# Fitting a minibinder to an AIG2-like protein

The target is a gamma-glutamylcyclotransferase AIG2-like domain-containing protein from Planctomycetia, or possibly one domain of it: MEIDTISSVFVYGTLKRGQCRGDMWPFEPLRVSAVFTHGTLFDRHDYPAMTSGTDNVFGEKWDFRPEQMQRVLKVLDAIEGANQPGVPDLYRRVVVMTWGLGESGSAEHRIDADTSRKAYTYHYASDPLDDGFTHILPDHVTLGHVGPGVHWPTSLRY

The starting minibinder has 63 residues: MSIVEEVKEALEEKIEKYQKIKDSGKATLEDLRQLAKYKTLAEVHEELKEDGPEFVERLMKLI

Predicted starting complex, target first:
């Protein structure tokens, strides 16, 4: 059986290194990279939410061994309130493309069908604006040469 | 008591707490989410407890 295997998670909130849940992963990652994806980011003081969208959302890609991913996702789904029996989803697990921040003007992003750039992430399952979140607007602060983007917490400007 | 047993007991205590809230008929959606979370973490603990105390210690932080 030939299956594309995604063994990475994109995180943009409390699971990032240095944030309140950044050491709650079930396994040590093979690597953690600064990356961005596309989406819309929201804040509610205690934690962020992301939905689909066109903004550059800065975060981290955590890479694991393929055989660990089922357990990684089981833990993360529980933390994020996704796919839990008998309970409506708080977040939904989806697949996104990611791109590195340290590459100036890299054309390699045009071959983004490569599975190594895919990661699981968590989109808020409803409209964040209905649940007390506020939209984080893109600003002129950039990491690398990506252009304007959004990140959480917003206090972590340069 | 070993860290494996300590984590198991902590998870069971959380499950009992939230199960009682559910059984009372007064559970909020957040209470039900917590119950589901702790039940899932208990399954993960049982599946991975032989991976060594470092992983089990990390699991404790989710409690």
């Amino acid at each position: 059986m030939e299956i594309d295997t995604i063994s990475s998670v994109f995180v943009y909130g409390t699971l990032k290194r240095g944030q309140c849940r950044g050491d709650m992963w079930p396994f040590e990652p093979l690597r953690v990279s600064a990356v961005f994806t596309h989406g819309t980011l929201f804040d509610r003081h205690d934690y962020p939410a992301m939905t689909s969208g066109t903004d550059n959302v800065f975060g981290e890609k955590w890479d694991f061994r393929p055989e660990q991913m089922q357990r990684v996702l089981k833990v993360l789904d529980a933390i994020e309130g996704a796919n839990q029996p008998g309970v409506p989803d708080l977040y939904r697990r989806v697949v996104v493309m990611t791109w590195g921040l340290g590459e100036s003007g890299s054309a390699e992003h045009r071959i983004d069908a490569d599975t190594s750039r895919k990661a699981y992430t968590y989109h808020y399952a409803s409209d964040p604006l209905d649940d007390g979140f506020t939209h984080i607007l893109p600003d002129h602060v950039t990491l690398g040469h990506v252009g304007p983007g959004v990140h959480w917490p917003t206090s972590l400007r340069y | 008591m070993s860290i494996v047993e300590e984590v198991k007991e902590a998870l069971e205590e959380k499950i009992e707490k939230y199960q009682k809230i559910k059984d009372s008929g007064k559970a909020t959606l957040e209470d039900l989410r917590q119950l589901a979370k702790y039940k899932t973490l208990a399954e993960v603990h049982e599946e991975l407890k032989e991976d060594g105390p470092e992983f089990v210690e990390r699991l404790m932080k989710l409690i």

The site on the target combines a helical face (Arg71, Lys74, Val75, Ala78 and Ile79) with two loop regions, one around Met24 and Phe27, the other from Gln84 to Leu90. The binder meets it with helices 2 and 3.

Each candidate is made from the running best and compared with it. All structures and outcomes here are computed, and none has been confirmed by experiment.

## The edges of the interface

With isoleucine in place of Leu62, predicted binding is about the same. Leucine at this helix 3 position rests against the target's Met24 and Ile79. Isoleucine keeps only Met24, which suggests that the Ile79 contact is dispensable.

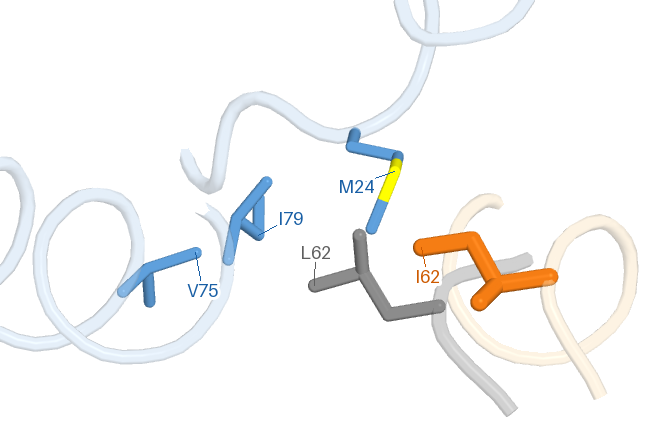
Isoleucine (orange) in place of Leu62 (gray), with the target's Met24, Val75 and Ile79 in blue. In every panel, a dashed line is a polar contact in that particular model; the text follows the consensus of the predictions, so the two can differ.

Histidine in place of Asp51 seems to hurt modelled binding. The aspartate, on helix 2, only grazes the target's Phe27, and histidine finds no lasting partner. So faint a contact does not explain the decline.

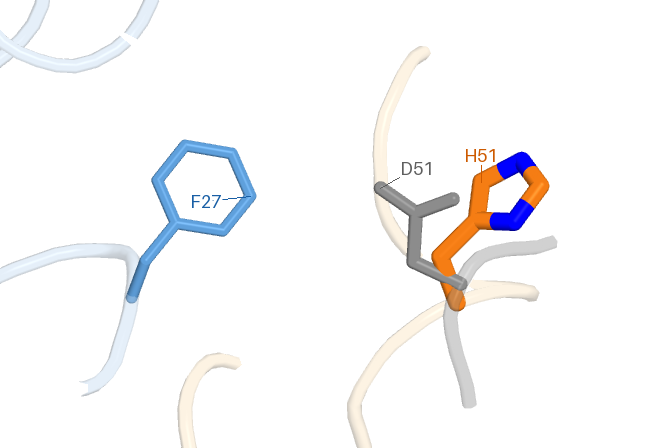
Histidine in place of Asp51, with the target's Phe27.

Taken on its own, methionine in place of Leu29 appears neutral in the prediction. This helix 2 position keeps the target's Pro88 and adds its neighbor Val87, while the binder's Glu47 gains contact with the target's Arg71. Extra contacts do not always make a better design.

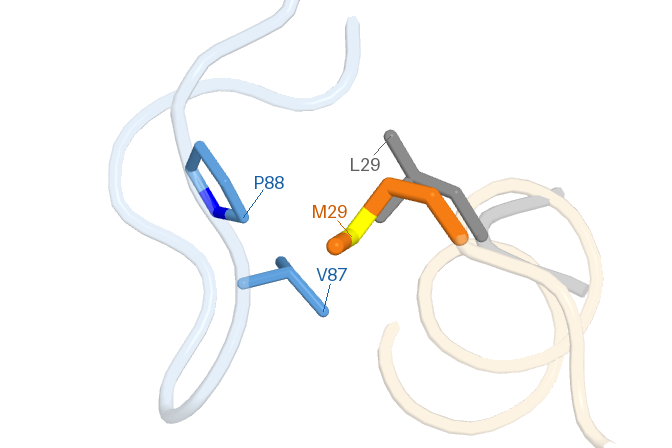
Methionine in place of Leu29, with the target's Val87 and Pro88.

## The middle of helix 2

Should serine take the place of Leu41, the target is predicted to be held far more weakly. Leucine has no consistent contact with the target, yet with serine the binder cannot be placed reliably. The leucine may support the binder's own fold in a way a small polar residue cannot.

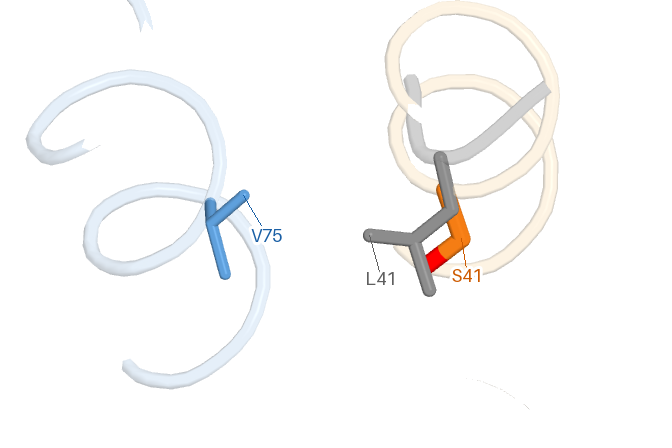
Serine in place of Leu41, with the target's Val75.

Next comes tyrosine in place of Val44, and computed affinity worsens. Valine nestles against the target's Lys74 and Val75. The larger ring keeps Val75 but trades Lys74 for Pro26 and Arg71. The binder's Ala36 and Leu48 also lose the target's Gln84 and Phe27, respectively, perhaps because the added bulk shifts the helix.

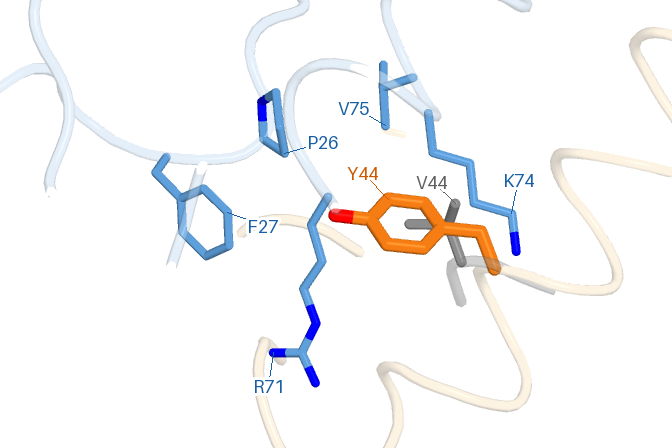
Tyrosine in place of Val44, with the target's Pro26, Phe27, Arg71, Lys74 and Val75.

Glycine in place of Val44 is predicted to disfavor complex formation. Only a trace of contact with the target's Lys74 remains, and the binder's Leu48 and Lys61 no longer lie against the target's Phe27 and Asp23. With both a larger and a smaller residue faring worse, valine's size seems to suit this spot.

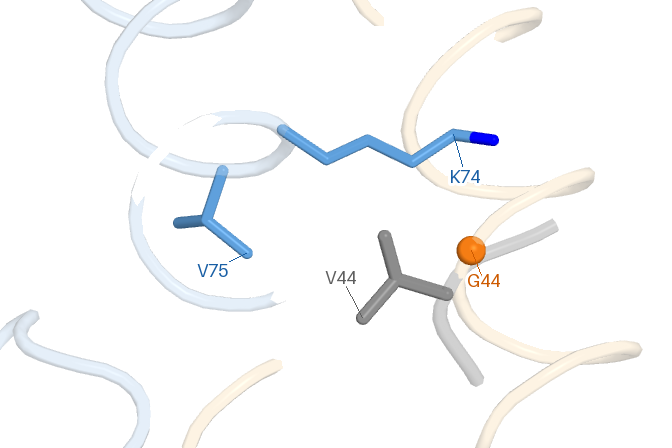
Glycine in place of Val44, with the target's Lys74 and Val75.

## Where helix 2 meets the target's loops

If histidine took the place of Arg33, predicted binding would stay about level. Histidine retains arginine's contacts with the target's Val87 and Leu90, adds Gly81 and hydrogen-bonds to the Pro88 backbone. The binder's Leu32 and Val44 gain contacts too, but its Thr40 loses a hydrogen bond to the target's Gln84, and its Leu62 leaves the target's Ile79. Gains and losses may cancel.

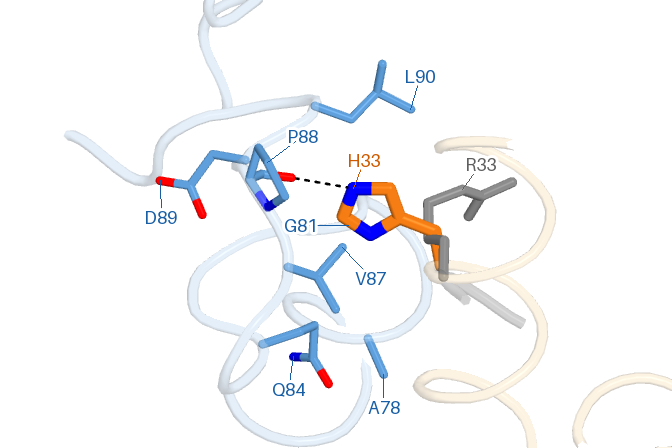
Histidine in place of Arg33, with target residues including Gly81, Val87, Pro88 and Leu90.

Aspartate in place of Leu48 seems neutral for modelled binding. Leucine leans on the target's Phe27 and Arg71, whereas aspartate just brushes Arg71, and the binder's Ala36 parts from the target's Gln84. Attraction between the acid and the arginine may offset the lost packing.

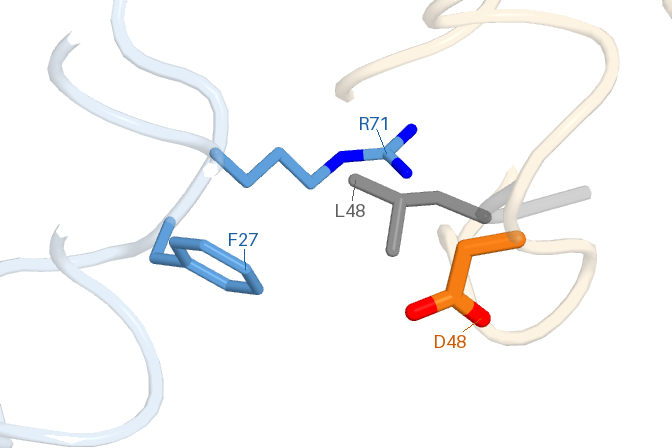
Aspartate in place of Leu48, with the target's Phe27 and Arg71.

By itself, isoleucine in place of Leu29 appears to leave predicted binding unchanged. Leucine's firm contact with the target's Pro88 becomes a light touch on Val87 and Pro88. This position seems to tolerate similar hydrophobic side chains, and the starting design is still the running best.

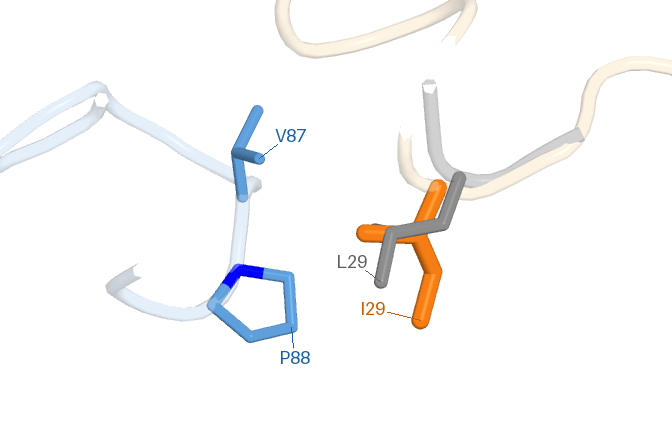
Isoleucine in place of Leu29, with the target's Val87 and Pro88.

With methionine in place of Leu48, the target is expected to be held more tightly, and this candidate becomes the running best. The target partners are still Phe27 and Arg71, so the contacts alone do not explain the gain. Methionine's flexible, unbranched chain may fit them more comfortably.

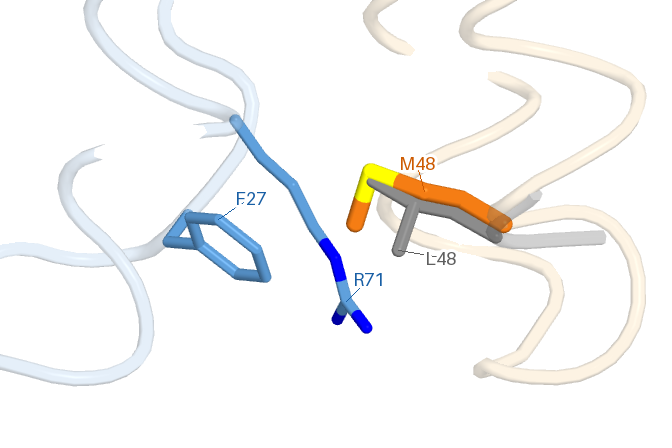
Methionine in place of Leu48, with the target's Phe27 and Arg71.

Next is lysine in place of Gln34, and computed affinity improves greatly. Neither residue makes sustained contact with the target, so the effect looks indirect, perhaps through charge or the seating of the helix. The binder's Arg33 gains a hydrogen bond to the backbone of the target's Asp89, and its Met48 and Phe55 reach the target's Pro26 and Met24, respectively. Its Arg58 gives up a salt bridge to the target's Glu28. The running best now carries both Lys34 and Met48.

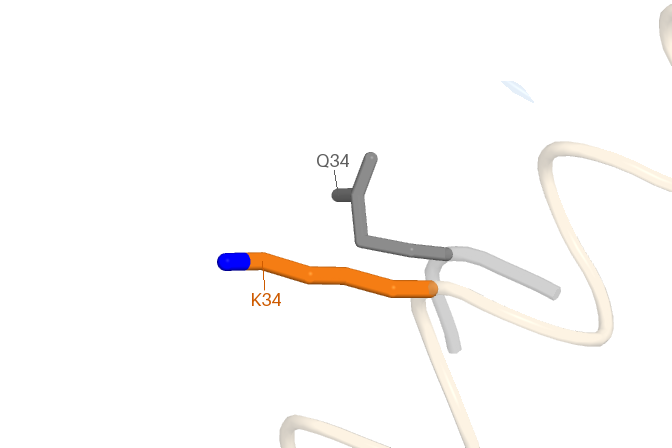
Lysine in place of Gln34, with no target residue near enough to draw.

## Helix 3 and the loop around the target's Met24

Glycine in place of Arg58 is predicted to disfavor complex formation strongly. In the running best, arginine lies along the target's Asp23 and Met24 and hydrogen-bonds to the backbones of Asp23 and Trp25. Exposed loop carbonyls suit such a long hydrogen-bond donor, while glycine scarcely reaches Met24. The binder's Glu43 and Met48 also lose packing, and its Phe55 trades the target's Met24 for Phe27.

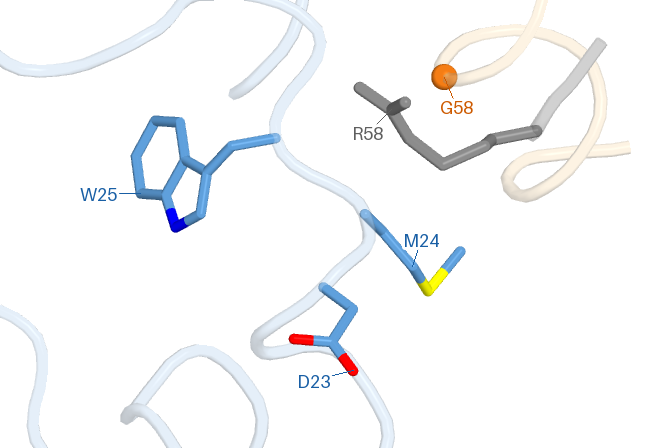
Glycine in place of Arg58, with the target's Asp23, Met24 and Trp25.

If proline took the place of Phe55, predicted binding would suffer. The aromatic ring covers a hydrophobic patch formed by the target's Met24, Trp25, Pro26 and Val75, whereas proline meets only Phe27. The binder's Arg58 loses the target's Asp23, and new contacts, including a salt bridge from binder Asp51 to target Arg71, do not compensate. Proline may also distort helix 3.

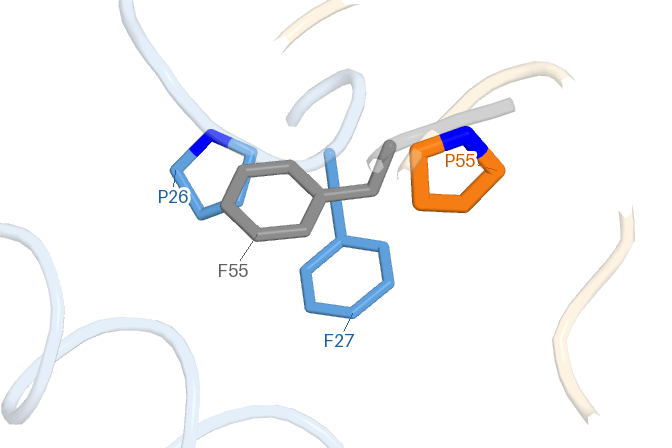
Proline in place of Phe55, with the old binder laid onto the new pose and the target's Pro26 and Phe27 shown.

## The helical face and the binder's tail

Glycine in place of Lys37 seems to hurt modelled binding badly. Lysine lies across the target's Ala78, while glycine only skims Ala78 and Gln84, and the binder's Leu41 now meets that alanine. Lysine's hydrocarbon stem probably provides useful cover, and glycine may loosen helix 2 as well.

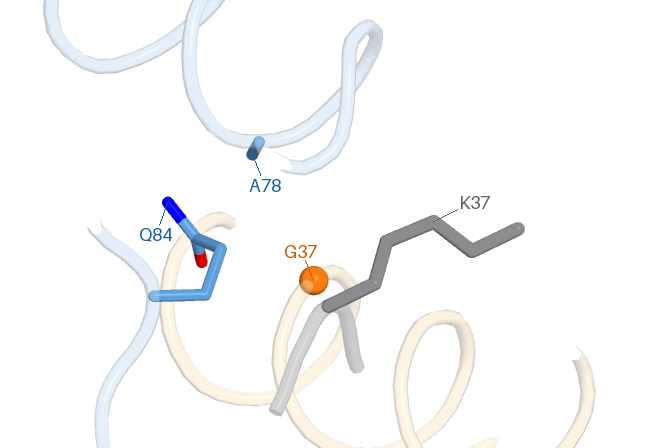
Glycine in place of Lys37, with the target's Ala78 and Gln84.

Taken alone, valine in place of Ile63 appears neutral in the prediction. This residue sits in the loop at the binder's tail, where neither side chain engages the target consistently. The mutation is not carried forward.

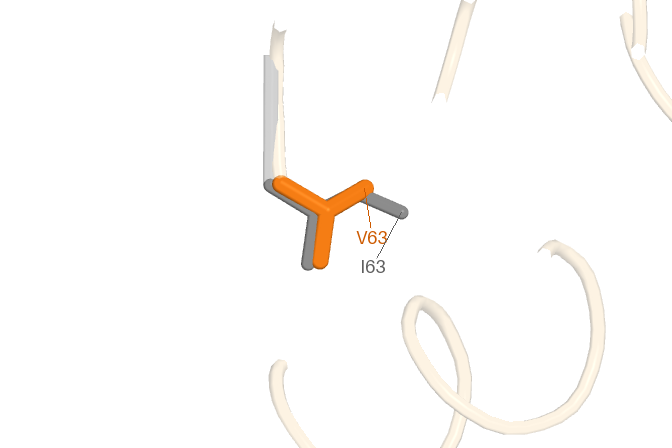
Valine in place of Ile63, with no target residue near enough to draw.

Should isoleucine take the place of Leu59, the expected hold on the target is far weaker. Leucine only grazes the target's Met24, and isoleucine has no stable contact. However, the binder's Phe55 loses the target's Met24 and Trp25, and its Glu43 loses packing against the target's Lys74, although its Arg58 regains the salt bridge to the target's Glu28. Branching closer to the backbone may change how helix 3 sits.

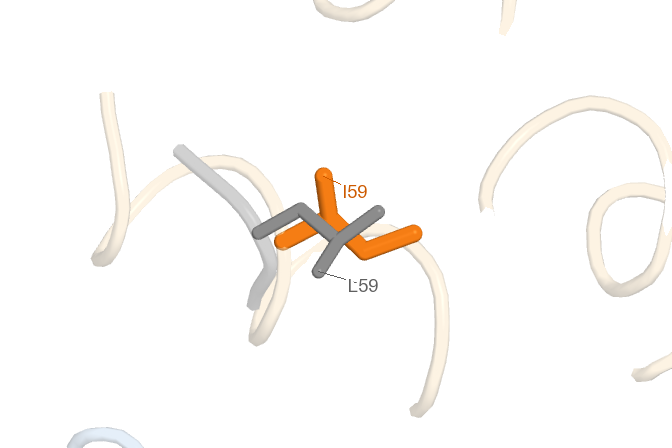
Isoleucine in place of Leu59, with the old binder laid onto the new pose and no target residue near enough to draw.

With glutamine in place of Glu43, computed affinity falls sharply. This helix 2 glutamate rests against the target's Lys74 and forms a salt bridge with it, while glutamine offers only a hydrogen bond. The binder's Arg58 also leaves the target's Met24 and pairs with Glu28, and the binder's Lys61 settles against the target's Asp23. Since glutamate and glutamine are nearly the same shape, the lost charge is the likely cause.

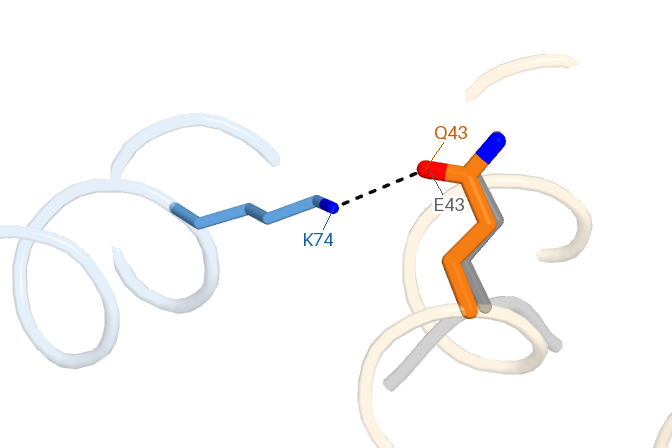
Glutamine in place of Glu43, with the target's Lys74.

## The whole interface

The best design overall has lysine in place of Gln34 and methionine in place of Leu48. It is predicted to bind far better than the starting design, and its interface is modelled with confidence.

Its sequence is: MSIVEEVKEALEEKIEKYQKIKDSGKATLEDLRKLAKYKTLAEVHEEMKEDGPEFVERLMKLI

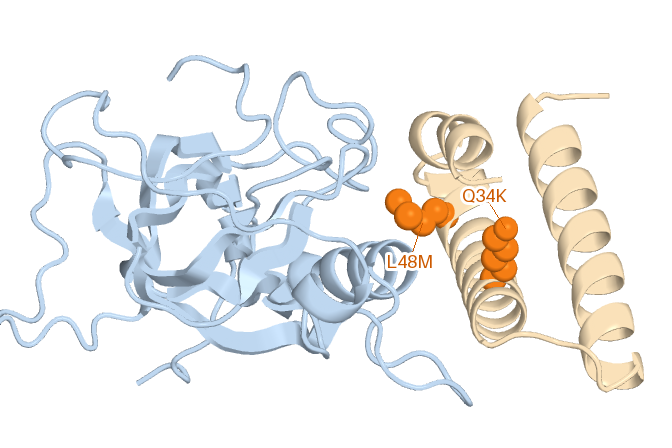
The final complex, with the target in pale blue, the binder in pale orange and the side chains that differ from the start as orange spheres.

Along binder helix 2, the predictions favor a negative charge at position 43 for the target's Lys74, with the binder's Glu47 adding salt bridges nearby. They also favor a compact hydrophobic residue at 44, a long side chain at 37 over the target's Ala78, and flexible methionine at 48. Lysine is preferred at 34, despite having no direct partner.

On helix 3, they favor an aromatic ring at 55 for the target's hydrophobic patch and arginine at 58 for its loop backbone. Binder positions 29, 33, 62 and 63 tolerate the replacements tried.

The predictions argue against neutralizing position 43, putting a bulky ring at 44, or placing glycine or proline at the helical contact positions tested. They also favor keeping the binder's Leu41, Asp51 and Leu59, which appear to matter even though they have little or no contact with the target.